# A minibinder at the surface of a universal stress protein

The target was a universal stress protein from the liver fluke *Clonorchis sinensis*. Its site comprised an exposed strand edge and neighbouring helices, with a hydrophobic patch bordered by charged residues.

Target sequence: MGLHTTLRTLTFGGMATAPEVGAASAEEEPCAPEGRDSRIVMFPIDGSVHSERAFSWYVDNMRTPNDHAVFINVIEPVYSSPAFGMSMESPMQPDIARVMESSIASGKKLCQNKMKHAKELALPAQAFLHVDSRPGHAIIKALGGHNGDVIVMGSRGLGVIRRTFLGSVSDYVLHHSHVPVVIVPPPEEK

Starting binder, 63 residues: DDDDDDDRKRIIKYIKLFFKALQNDDDDSEITLKDEDGDVFRVNFDRRAAVSFAVQLIIQLAQ

In silico complex, binder last:
Amino acid sequence: MGLHTTLRTLTFGGMATAPEVGAASAEEEPCAPEGRDSRIVMFPIDGSVHSERAFSWYVDNMRTPNDHAVFINVIEPVYSSPAFGMSMESPMQPDIARVMESSIASGKKLCQNKMKHAKELALPAQAFLHVDSRPGHAIIKALGGHNGDVIVMGSRGLGVIRRTFLGSVSDYVLHHSHVPVVIVPPPEEK
Amino acid sequence: DDDDDDDRKRIIKYIKLFFKALQNDDDDSEITLKDEDGDVFRVNFDRRAAVSFAVQLIIQLAQ
Repeated sequence: MGLHTTLRTLTFGGMATAPEVGAASAEEEPCAPEGRDSRIVMFPIDGSVHSERAFSWYVDNMRTPNDHAVFINVIEPVYSSPAFGMSMESPMQPDIARVMESSIASGKKLCQNKMKHAKELALPAQAFLHVDSRPGHAIIKALGGHNGDVIVMGSRGLGVIRRTFLGSVSDYVLHHSHVPVVIVPPPEEK
Repeated sequence: DDDDDDDRKRIIKYIKLFFKALQNDDDDSEITLKDEDGDVFRVNFDRRAAVSFAVQLIIQLAQ
């Protein structure tokens, strides 16, 4: 058995590279067929430093050769309830189609950049774009839909009130997930 | 206002896409879109978000 190479990769701290099999398709891999031992790692992403830090931490500290990444970007609609706006002709009605297109284009670009990064790391990955008024809810639904084994995310996004360690999205995910959740905090404040 | 007819056609196209996606009883709707560069991509809409978008597009069209 030619496993001596594998044993050398067990060397503590010496090997930066996991064994790599380069047969994977680029963009869309069904995760189900052979990957019973595969770990599906789900990454809520939003382009913030918090989500990028979480992914970097995963790459440096948690990744295994059997991982498949699922990136989720959740677009929160900017419009109000249609029932509330229907009785008044309001000049605050933007071009909803253009706003939607702009938001989706930004999310698409974010997902494409993340897929490119995963490809550079030889990390099998898929990316999905969701529109939902409740981002935590969307993440939990996607967890079930993609059979995620673990969620890795930042503790908060921009604008979080300092009273809590967790942002509203990470708090919701932590309380509703049926799988382990890894919360990567911001660096120590100075 | 030379782009109004094109904008209205685009809005109607979105309304048709959302209504077609909403014909299923699924909690999420996967909608296929094409951007200005012609790239085709998929977006998952929560059912409430999809309904809200369709309603708002109809309101916008009535303006």

All structures and binding outcomes described here were computed, and none was measured.

In the starting model, the binder's second strand paired with target Leu129 and Val131, while its helices covered target Tyr79 and the stretch from Asp95 to Glu101. Each step edited the current lead, the best binder so far, and was judged against it.

## 1. Arg10→Gln + Asn44→Ser

Arg10→Gln + Asn44→Ser gave a far worse predicted binder. Arg10, in the binder's first helix, had formed salt bridges with target Asp95 and Glu101, while Asn44 had paired with the target strand and lain against His130. Neutral glutamine cannot form salt bridges, but the new complex could not be modelled reliably, leaving the cause uncertain. The starting design remained the current lead.

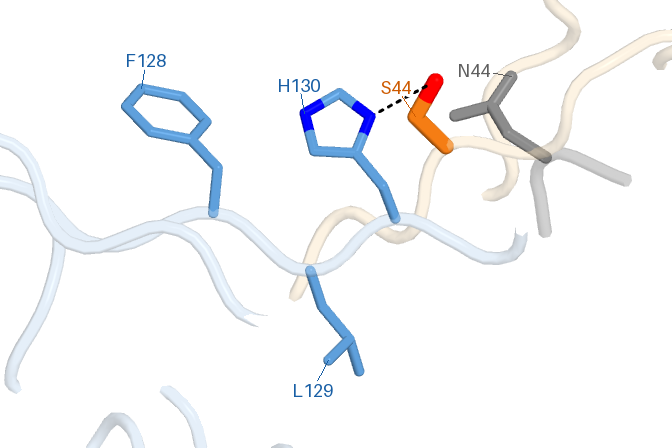
Asn44→Ser, with the old side chain gray, the new one orange, and target Phe128, Leu129 and His130 blue. These views use one predicted model apiece and draw its polar contacts as dashes; a bond that most other predictions lack is treated as absent in the text.

## 2. Ala49→Val + Phe53→Tyr

The predicted outcome for Ala49→Val + Phe53→Tyr was a gain. Both second-helix positions gave up contact with target Val131. Val49 instead met target Pro77 and Asp132, while Tyr53 kept Pro77, Tyr79 and Met100 and added Ile96. The larger side chains may together have filled this mostly nonpolar surface better. Both were carried forward.

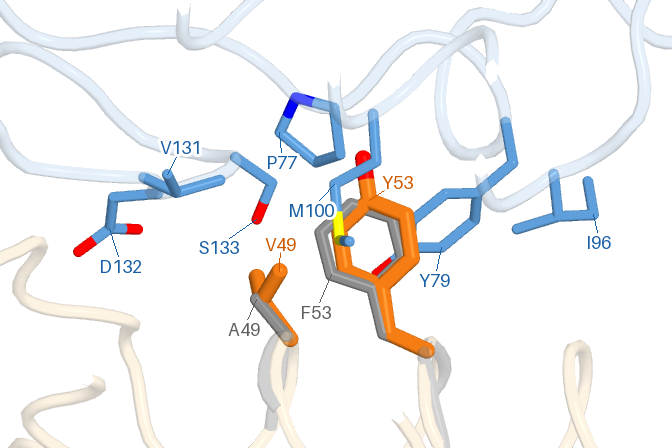
Phe53→Tyr and Ala49→Val near target Pro77, Tyr79, Ile96, Met100 and Asp132, with the old binder overlaid on the new pose.

## 3. Asp28→Thr + Ser52→Arg

Carrying Asp28→Thr + Ser52→Arg, the binder was expected to attach more firmly. On the first strand, Thr28 replaced a salt bridge to target Lys141 with a hydrogen bond. On the second helix, Arg52 rested against target Tyr79 without serine's hydrogen bond. The benefit may have been indirect: binder Phe41 reached target Leu129, and binder Asn44 and Tyr53 gained hydrogen bonds to the target backbone at Leu129 and Val78, respectively. Both edits joined the current lead.

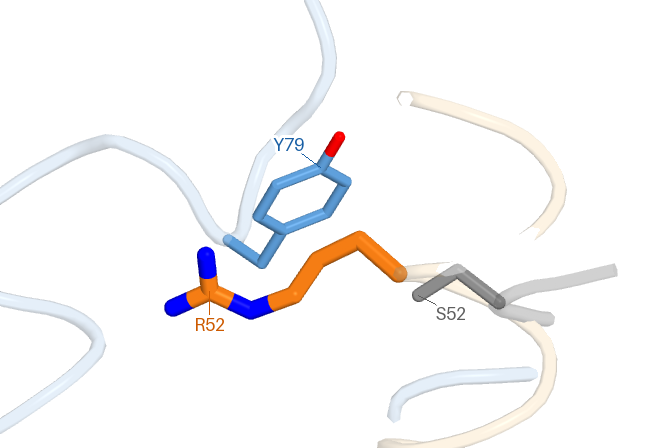
Ser52→Arg beside target Tyr79.

## 4. Tyr14→His + Arg48→Trp

Tyr14→His + Arg48→Trp made a much poorer binder in the prediction. In the first helix, His14 kept tyrosine's contact with target Met100 and hydrogen bond to Glu101 but no longer reached Ala97. In the second, Trp48 removed a positive charge near target Arg134 yet found no stable partner. Binder Asp39 also lost its salt bridge to target Lys108. Thinner packing plausibly contributed, and the pair was dropped.

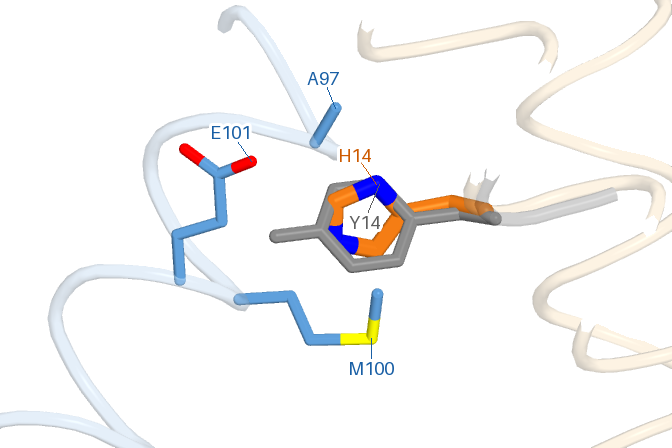
Tyr14→His beside target Ala97, Met100 and Glu101.

## 5. Tyr14→His + Gln63→Asn

Against the current lead, Tyr14→His + Gln63→Asn brought a large computed loss. His14 retained only target Glu101, and the shorter terminal Asn63 lost touch with target Gln93. Neither edit was kept. Histidine was never tried alone, but its two appearances suggested that a hydrogen bond could not replace the nonpolar coverage of tyrosine's larger ring.

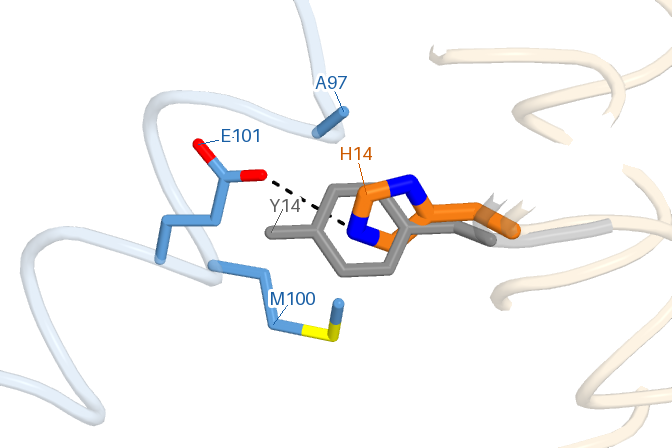
Tyr14→His with target Ala97, Met100 and Glu101.

## 6. Leu33→Val + Arg48→Asn

With Leu33→Val + Arg48→Asn, the binder was predicted to hold less firmly. First-strand Val33 still touched target Ile104, although binder Val43 replaced Phe41 against that residue. Asn48 shed the like-charge encounter with target Arg134 but only grazed Tyr79. Shortening the leucine may have disturbed the hydrophobic cluster. The current lead stood.

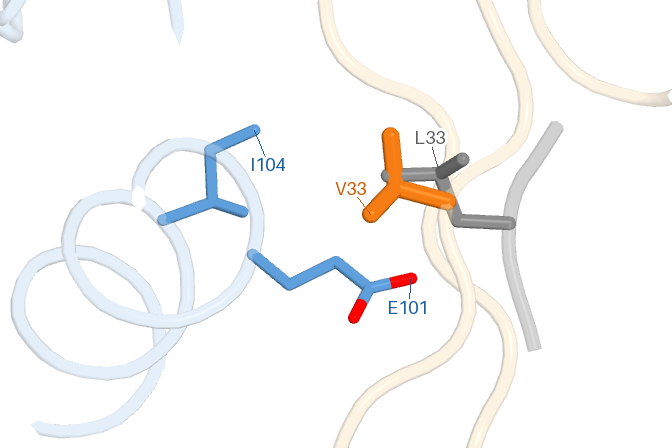
Leu33→Val near target Glu101 and Ile104.

## 7. Glu30→His + Asp35→Asn

Glu30→His + Asp35→Asn yielded a worse modelled binder. First-strand position 30 made no lasting target contact before or after. Asp35, however, had formed a salt bridge with target Lys108, which neutral Asn35 merely brushed, and the bridge from binder Asp39 disappeared too. Lost charge pairing seemed the likelier cause, and both edits were discarded.

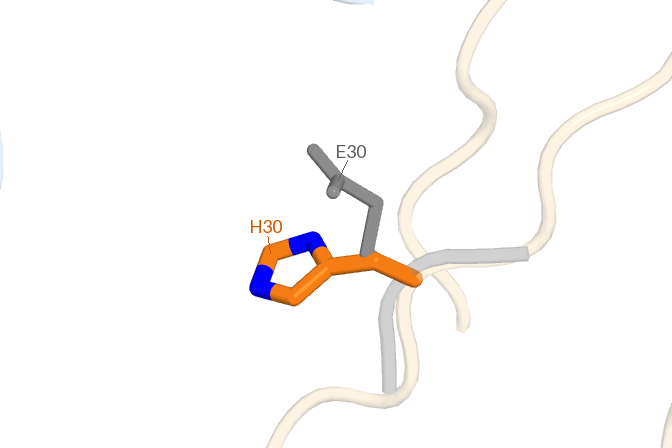
Glu30→His, with the old binder overlaid on the new pose and no target residue near enough to draw.

## 8. Tyr14→Asn + Phe41→Trp

The computed result of Tyr14→Asn + Phe41→Trp was a loss. Small, polar Asn14 gave up target Ala97 and Met100 and scarcely reached Glu101. On the second strand, Trp41 kept target Lys108 and Leu129 but exchanged Ile104 for Gln112. Both edits withdrew hydrophobic contact, so either could have been responsible. Neither was retained.

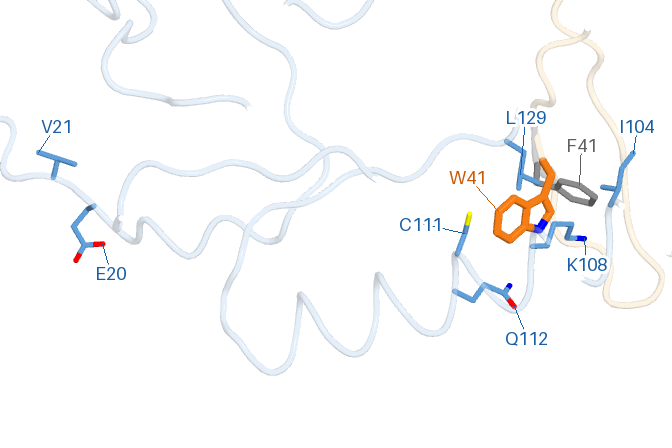
Phe41→Trp among target Ile104, Lys108, Gln112 and Leu129.

## 9. Arg48→Leu + Tyr53→Ile

Bearing Arg48→Leu + Tyr53→Ile, the binder was expected to attach less firmly. Leu48 removed the charge near target Arg134 without making a steady contact. Ile53 only skimmed target Tyr79 and Met100, losing tyrosine's broad packing and its hydrogen bond to the Val78 backbone, and the binder shifted. A short, branched side chain apparently could not span this surface. The pair was set aside.

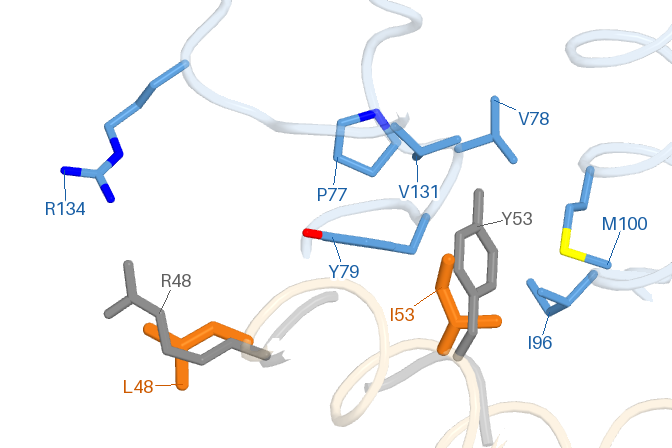
Tyr53→Ile and Arg48→Leu with target Pro77, Val78, Tyr79, Met100 and Arg134.

## 10. Asp7→Lys + Asp27→Glu

Asp7→Lys + Asp27→Glu produced a better predicted binder. First-helix Asp7 had placed a negative charge beside target Asp95, whereas Lys7 settled against it, probably relieving repulsion. Loop residue 27 remained peripheral, now grazing target His137 as well as Lys141. Elsewhere, binder Phe45 gained packing with target Met100 and Ile104, while binder Gln60 released Asp95. Both edits were carried forward, their contributions unresolved.

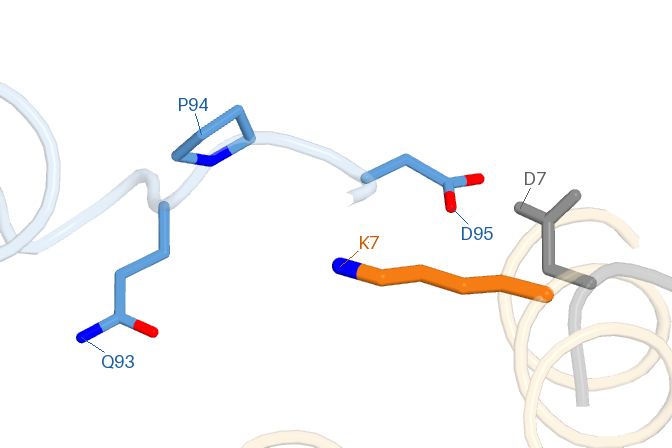
Asp7→Lys near target Gln93, Pro94 and Asp95.

## 11. Lys34→Glu + Asn44→Thr

For Lys34→Glu + Asn44→Thr, the predicted outcome was a wash. First-strand position 34 engaged no target residue with either charge. Thr44 preserved the backbone hydrogen bonds to target Leu129 and Val131 and the contact with His130. Strand pairing uses main-chain atoms, which may explain the tolerance. The current lead was unchanged.

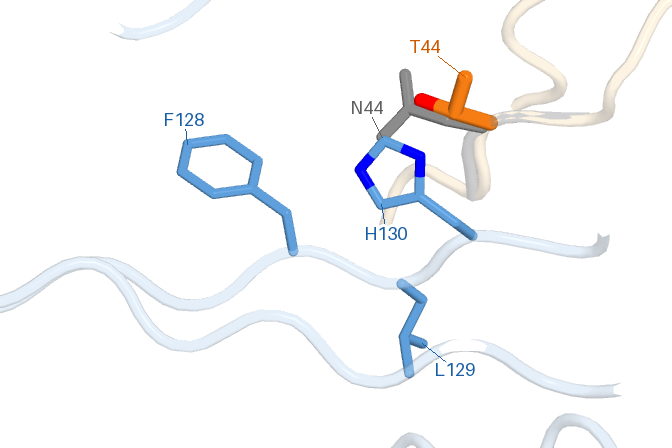
Asn44→Thr alongside target Phe128, Leu129 and His130.

## 12. Phe18→Gln + Arg52→Ala

Carrying Phe18→Gln + Arg52→Ala, the binder was predicted to attach far less firmly. First-helix Phe18 had covered target Met100, a contact that polar Gln18 lost. Ala52 still touched target Tyr79, though with a much smaller side chain. Binder Phe41 and Phe45 also parted from target Leu129 and Ile104, respectively, suggesting a wider loosening of nonpolar packing. Both edits were dropped.

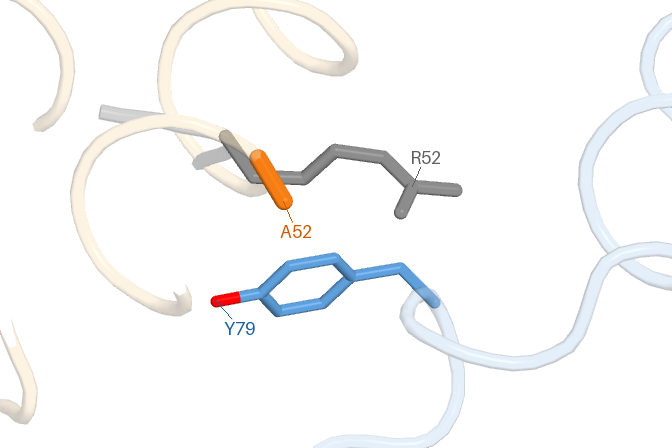
Arg52→Ala beside target Tyr79.

## 13. Asp39→Glu + Arg42→Tyr

Asp39→Glu + Arg42→Tyr made essentially no change in predicted binding. On the second strand, Glu39 lost aspartate's salt bridge to target Lys108. Arg42 had hardly met target Leu129, whereas Tyr42 lay against target Met15 and Ala16. The effects may have cancelled, or both may have been small. Neither edit was adopted.

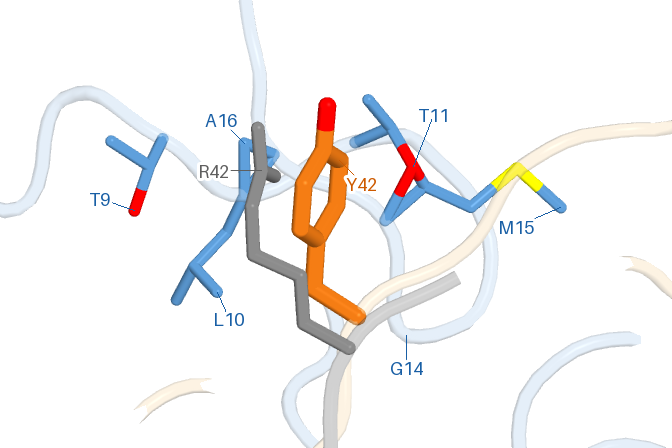
Arg42→Tyr near target Gly14, Met15 and Ala16.

## 14. Asn44→His + Tyr53→Leu

Relative to the current lead, Asn44→His + Tyr53→Leu registered a computed loss. His44 maintained strand pairing but lost an additional hydrogen bond to the target's Leu129 backbone. Of tyrosine's partners, Leu53 retained only target Tyr79. As with isoleucine, hydrophobicity alone seemed a poor substitute for the ring and its hydroxyl. The pair was not kept.

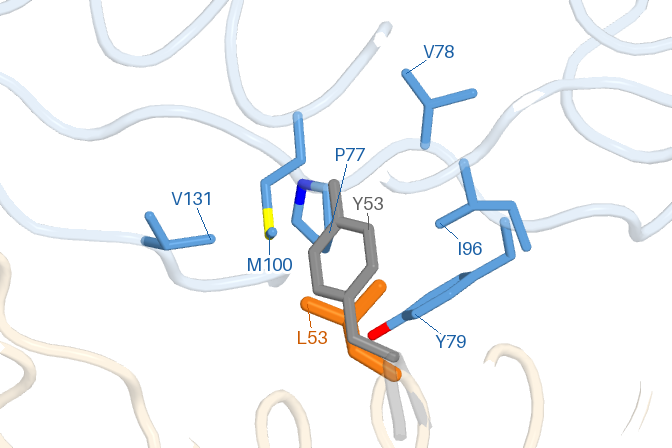
Tyr53→Leu with target Pro77, Val78, Tyr79, Ile96 and Met100.

## 15. Lys7→Asn + Asp46→Ile

With Lys7→Asn + Asp46→Ile, the binder was expected to hold much less firmly. Uncharged Asn7 made only glancing contact with target Asp95 and Arg98. Second-strand Ile46 kept the backbone bond to target Val131 and removed a like charge beside Asp132, but put a nonpolar group against Asp132 and Lys141. Binder Thr28 lost its hydrogen bond to that lysine. Either edit may have suited its charged surroundings poorly, and neither was retained.

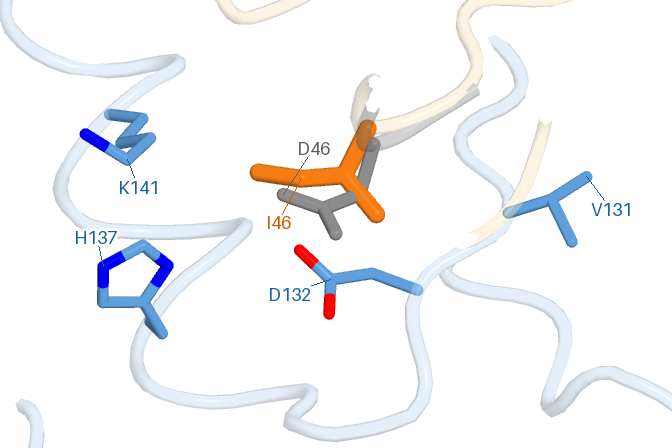
Asp46→Ile among target Val131, Asp132, His137 and Lys141.

## The final design

The best design emerged at step 10 and carried Asp7→Lys + Asp27→Glu + Asp28→Thr + Ala49→Val + Ser52→Arg + Phe53→Tyr. Its interface was modelled with confidence, and its predicted binding was far better than at the start.

Final sequence: DDDDDDKRKRIIKYIKLFFKALQNDDETSEITLKDEDGDVFRVNFDRRVAVRYAVQLIIQLAQ

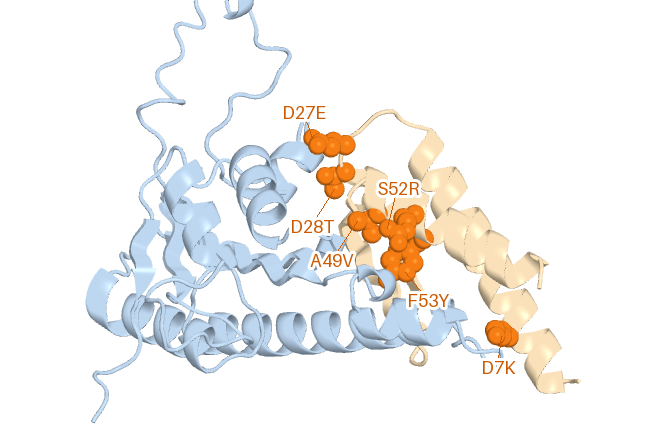
The final complex, with the target pale blue, the binder pale orange and side chains that differ from the start as orange spheres.

## What this target asks of a binder

The predictions favored a strand paired with target Leu129 and Val131 through the backbone of binder positions 44 and 46, flanked by large hydrophobic side chains. Binder Tyr14 and Phe18 covered target Met100, while Leu33, Phe41 and Phe45 surrounded target Ile104. Binder Tyr53, accompanied by Val49 and Arg52, engaged the target's Pro77–Tyr79 segment.

At the rim, the favored designs offered lysine and arginine at positions 7 and 10 to target Asp95, aspartate at 35 to target Lys108, and a hydrogen-bonding side chain at 28 to target Lys141.

Because edits came in pairs, individual preferences remain inferences. The predictions argued against smaller or more polar replacements for the aromatics at 14 and 18, aliphatic residues at 53, neutralizing positions 7, 10 or 35, and a nonpolar side chain at 46.